An aspartate on a helix, surrounded by methionine, valine and phenylalanine side chains, was the most distinctive residue of this site on the rhodanese-related sulfurtransferase of Abyssicoccus albus. Nearby lay a glycine-rich loop leading into an arginine. The binder was a nanobody, and numbering runs sequentially along each chain rather than by an antibody scheme. All structures and binding effects described here were computed, and would need testing at the bench.

Target sequence: MEIKEIQMSELESKISLGESLNIIDVREDFEVQFGMIDGAEHIPMNDVPNRLDEFDQDQKYYIVCKSGGRSADVAMFLNRHDIDAVNVDGGMMEYKGGQ

Starting nanobody: QVQLVESGGGSVQAGGSLRLSCAASGNISSVNYYGWFRQAPGKEREGVAALLPVLGLTYYADSVKGRFTVSLDNAKNTVYLQMNSLKPEDTALYYCAATRKSDVKNPLAESAYDYWGQGTQVTVSA

That aspartate, Asp73, began with hydrogen bonds from the nanobody's Tyr33 in CDR1 and Tyr59 in CDR2. Also in CDR2, Leu52, Val54, Leu55 and Leu57 lay against the target's helices, while Ser102, Asp103 and Lys105 of CDR3 met the target's stretch from Ser67 to Arg70. This design served as the running best at the outset.

The first trial combined Y33F with L57H and was predicted to bind worse. Without its hydroxyl, binder residue 33 lost the hydrogen bond to the target's Asp73. His57 formed hydrogen bonds to Asp73 and Arg80, where leucine had simply nestled, but these brought no net gain. Neither substitution could be blamed individually.

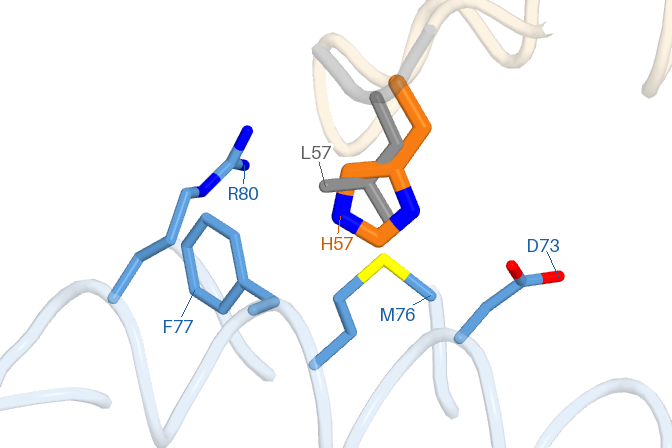
L57H beside the target's Asp73, Met76, Phe77 and Arg80, with the old side chain gray, the new one orange and target residues blue. Each close-up shows one of several predicted models, with close polar atoms joined by dashes; the text follows the consensus of the predictions, so the two can differ.

L57F alone was expected to reduce affinity sharply. Leu57 had rested on the target's Asp73, Met76 and Arg80, and with phenylalanine the complex could not be modelled reliably. The rigid ring may have been hard to accommodate in this design.

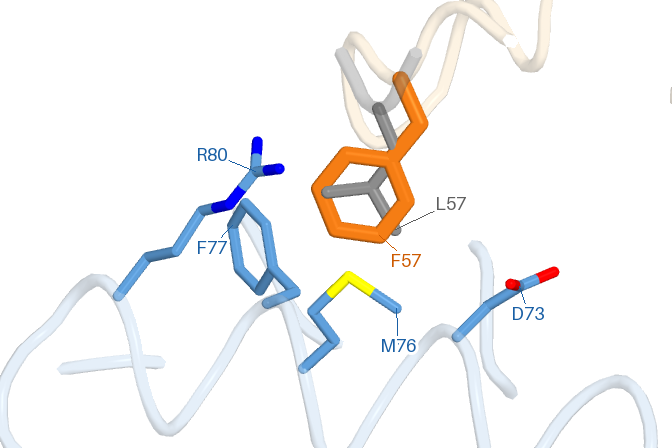
L57F with the target's Asp73, Met76, Phe77 and Arg80.

K105F, in CDR3, was predicted to impair binding. The lysine had made a salt bridge with the target's Asp89 and a hydrogen bond to the Ser67 backbone. Phenylalanine could supply neither and only grazed Gly69, while the binder's Asp103 lost its bond to the Arg70 backbone.

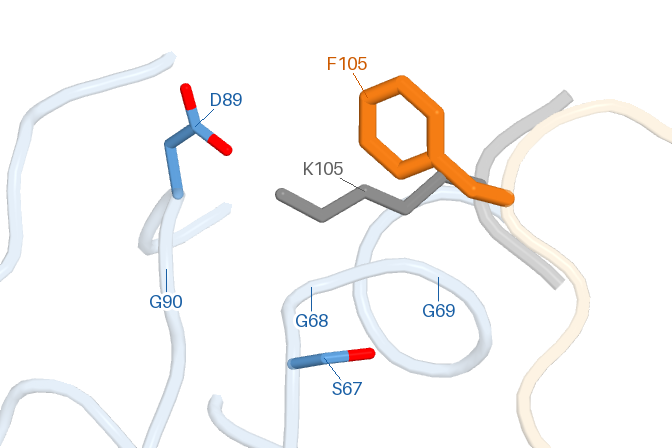
K105F near the target's Ser67, Gly68, Gly69 and Asp89.

With S102P and D103V together, the nanobody was predicted to bind much worse, and no dependable binding mode emerged. Ser102 had bonded through its backbone to the target's Arg70. Asp103 had formed a salt bridge with that arginine and hydrogen bonds to the backbone of Ser67, Gly69 and Arg70. A row of backbone amides suits a carboxylate, which valine cannot imitate, although the proline may also have contributed.

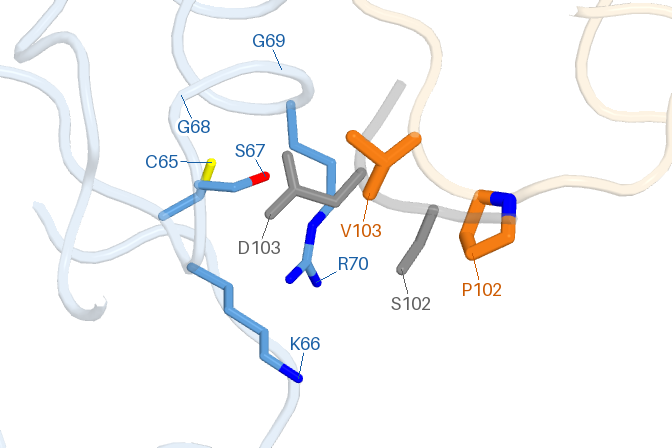
S102P and D103V at the target segment from Cys65 to Arg70.

Pairing Y33L with L52D was expected to reduce affinity greatly, leaving the nanobody's placement uncertain. Both original residues had touched the target's Asp73. The pair removed a hydrogen bond donor and probably brought like charges together.

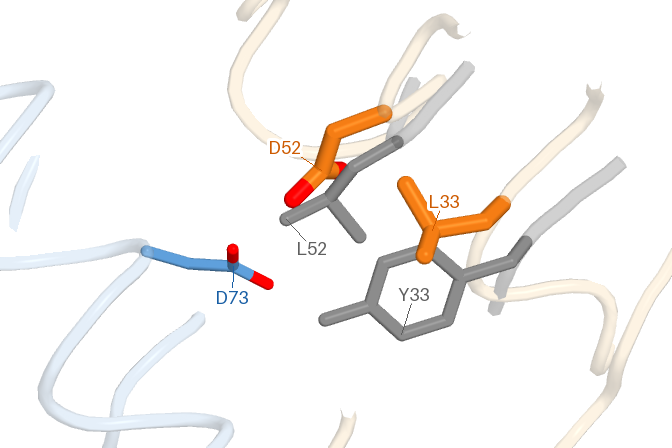
Y33L and L52D beside the target's Asp73.

V54N was predicted to bind worse. The new asparagine kept valine's contact with the target's Asn46 and added a hydrogen bond to it. That bond may not have repaid the cost of drawing a polar group out of water.

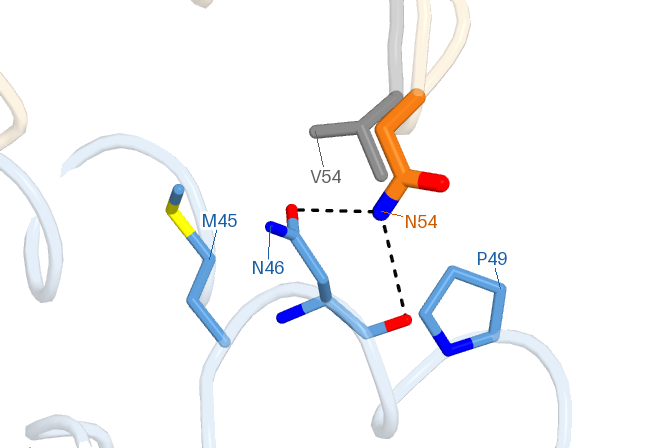
V54N with the target's Met45, Asn46 and Pro49.

The next trial, V54H with V104T, was also predicted to impair binding. His54 still leaned on the target's Asn46, and Thr104, like valine, only brushed Gly69. The binder's Asp103, however, lost its bond to the Ser67 backbone and its close fit against Arg70, a disturbance that could not be assigned to either substitution.

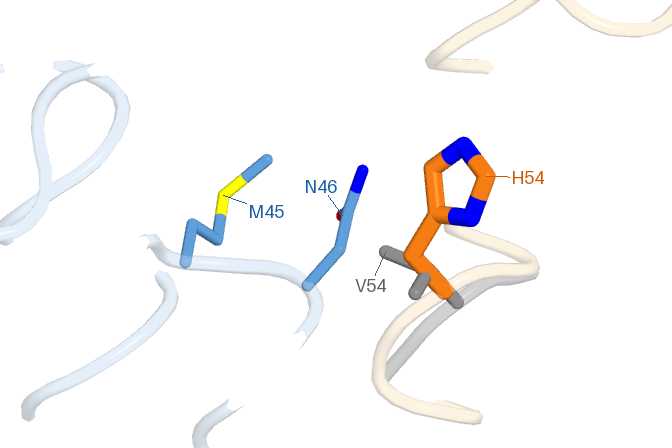
V54H beside the target's Met45 and Asn46.

Y59A with D103Q was predicted to bind far worse and gave no trustworthy complex. Alanine could not replace Tyr59's hydrogen bond to the target's Asp73 or its contact with Met76. Glutamine, longer than aspartate and uncharged, could not reproduce the salt bridge to Arg70. Either loss might have mattered.

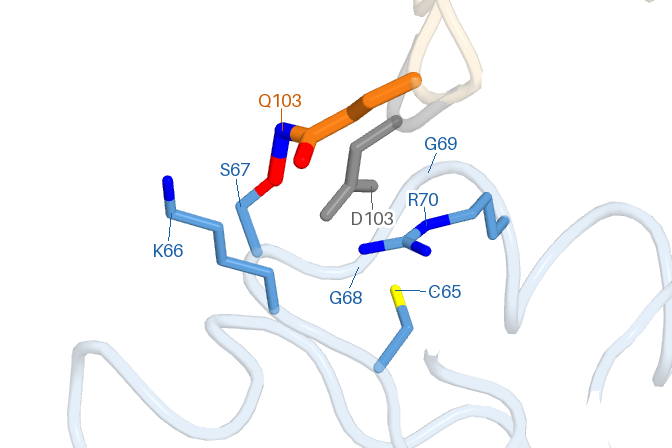
D103Q at the target segment from Cys65 to Arg70.

K101P with S102K was expected to enhance affinity, and the pair entered the running best. Binder residue 101 had no lasting target contact before or after, and Lys102 gave up serine's backbone bond to Arg70. The gains lay elsewhere: the binder's Asp103 acquired a bond to the target's Gly68 backbone and settled against Gly69, and Leu52 reached Met45, although Lys105 eased away from Ser67. The pair may have shaped CDR3 to seat Asp103 better.

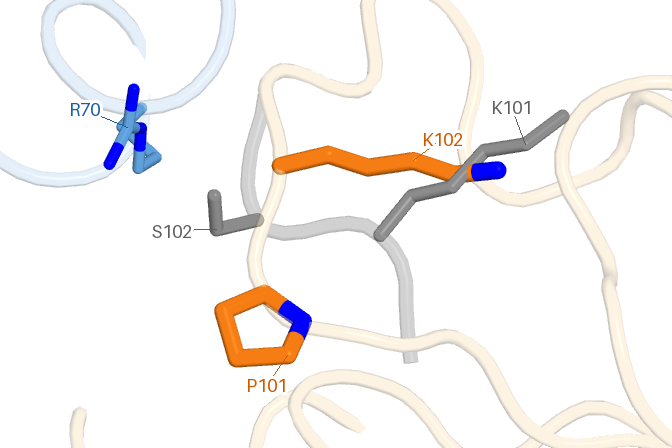
K101P and S102K near the target's Arg70.

L55V was predicted to impair binding severely. Leu55 had sat among the target's Met45, Pro49, Asp73, Val74 and Phe77, and with valine no convincing arrangement was found. The shorter, β-branched side chain probably could not fill this largely hydrophobic hollow.

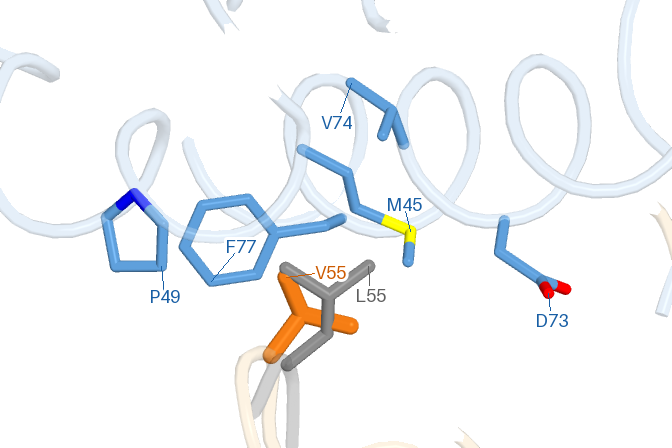
L55V among the target's Met45, Pro49, Asp73, Val74 and Phe77.

Y33L on its own was predicted to bind worse. Leucine lost tyrosine's hydrogen bond to the target's Asp73 and found no stable contact in its place, while the binder's Leu52 slipped off Met45. The loss of the ring could have mattered as much as that of the hydroxyl.

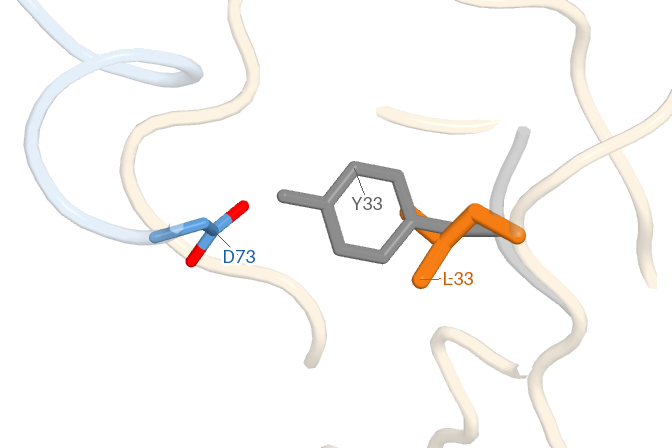
Y33L beside the target's Asp73.

For L52Y with D103S, affinity was expected to fall steeply, and the complex could not be placed with confidence. Leu52 had fitted against the target's Met45 and Asp73, where tyrosine may have been too bulky. Serine lacked the charge and reach with which Asp103 had engaged the backbone from Lys66 to Arg70.

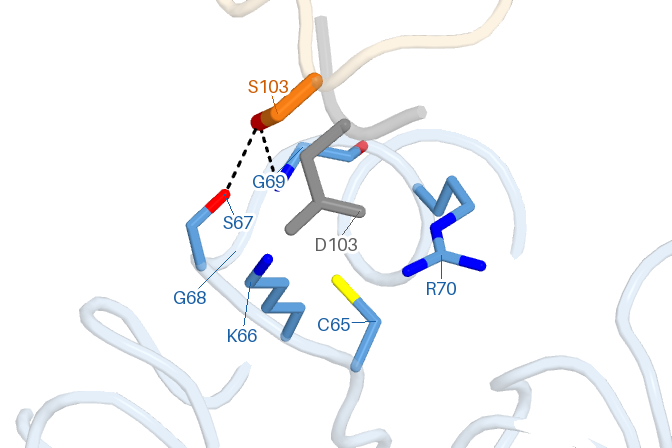
D103S at the target segment from Cys65 to Arg70.

K102Y was predicted to leave binding about the same. Tyrosine spread over the target's Glu28, Phe30 and Arg70, whereas lysine had only skimmed Arg70. The wider contact brought no evident benefit, so Lys102 stayed.

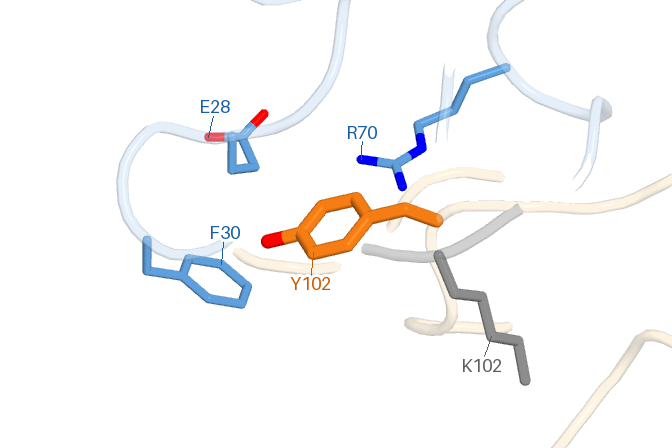
K102Y with the target's Glu28, Phe30 and Arg70.

Y33F together with K105F was predicted to improve binding, and both were carried into the running best. Phe33 gave up the hydrogen bond to the target's Asp73, and Phe105 the bonds to Ser67 and Asp89. This time, however, the Phe105 ring lay along Ser67, Gly68 and Gly69, where glycines leave the backbone open to a flat side chain. K105F had fared worse in the starting design, so its value seemed to depend on Phe33, the altered CDR3, or both.

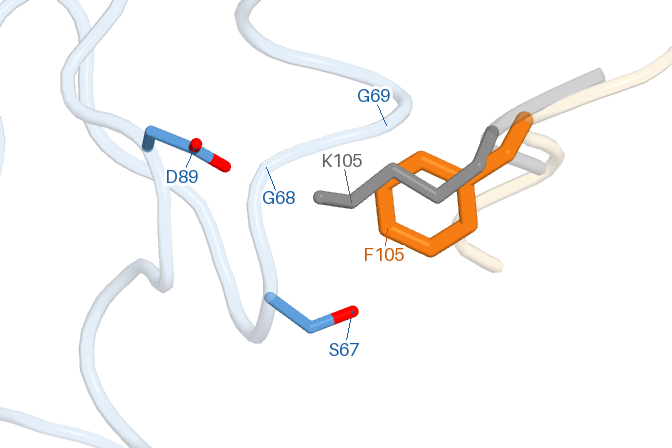
K105F with the target's Ser67, Gly68, Gly69 and Asp89.

Y59E with F105S was expected to reduce affinity. Neither new residue held a contact with the target. Glutamate replaced a hydrogen bond donor to Asp73 with a like charge, and serine left the glycine-rich loop without its aromatic cover.

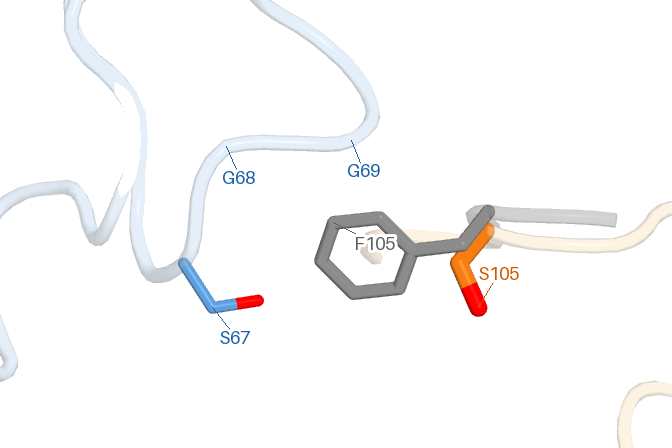
F105S near the target's Ser67, Gly68 and Gly69.

The single substitution F105G was predicted to bind worse. Contact from this position to the target's Ser67, Gly68 and Gly69 vanished, though the binder's Leu57 regained its touch on Arg80. This supported the inference that the ring was useful in this design.

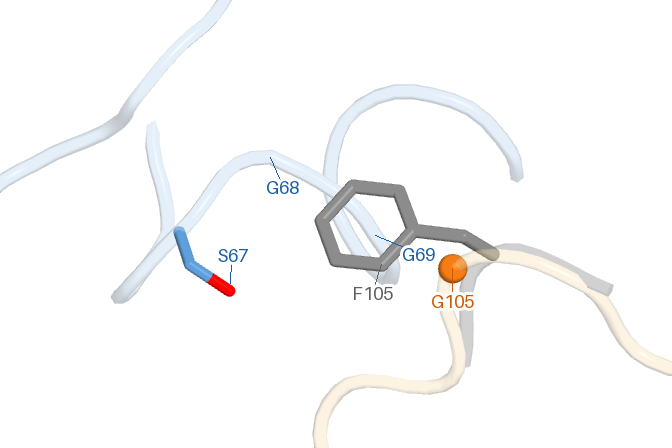
F105G near the target's Ser67, Gly68 and Gly69.

L57F, now made in the updated running best, was predicted to improve binding greatly and was kept. Phenylalanine preserved leucine's contacts with the target's Asp73 and Met76 and extended to Phe77, even as the binder's Leu52 left Met45 and Tyr59 lost its bond to Asp73. Fuller hydrophobic contact plausibly helped. The same substitution had done very poorly in the starting design, so the intervening changes presumably allowed the ring to fit, though the contacts did not show how.

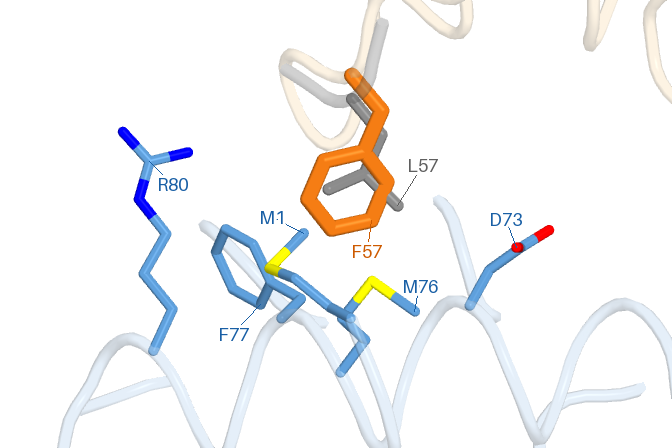
L57F with the target's Asp73, Met76, Phe77 and Arg80.

The best design overall carried Y33F, L57F, K101P, S102K and K105F. It was predicted to bind far better than the starting nanobody, with a confidently modelled interface in which Pro101 also touched the target's Glu28.

Final nanobody: QVQLVESGGGSVQAGGSLRLSCAASGNISSVNFYGWFRQAPGKEREGVAALLPVLGFTYYADSVKGRFTVSLDNAKNTVYLQMNSLKPEDTALYYCAATRPKDVFNPLAESAYDYWGQGTQVTVSA

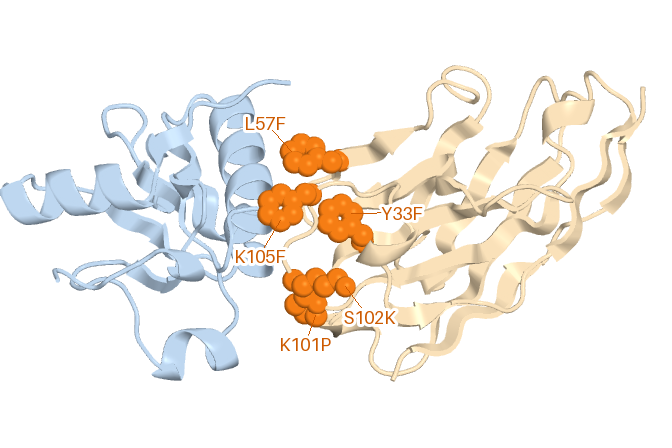
The final complex, with the target pale blue, the binder pale orange and side chains that differ from the start shown as orange spheres.

The predictions favored a binder that combined a polar anchor with well-fitted hydrophobic side chains. The anchor was Asp103, holding the target's Arg70 and the backbone before it; every replacement did much worse, although each came with a second substitution. On the helices, the models favored leucine at binder position 55, the original nonpolar Leu52 and Val54, and an aromatic ring at 33. Phenylalanine suited position 57, against the target's Met76 and Phe77, and position 105, over the glycine-rich loop, but both paid off only in designs that also carried Phe33, Pro101 and Lys102. Position 102 accepted lysine or tyrosine.

The changes to avoid, by these predictions, were shortening Leu55, removing the charge at 103, stripping the ring from 105 and, more tentatively, placing acids near the target's Asp73 or polar groups at binder position 54. Extra hydrogen bonds were no guarantee of gain, and in the best design Asp73 was met by close packing rather than by the tyrosine hydroxyls that had first held it.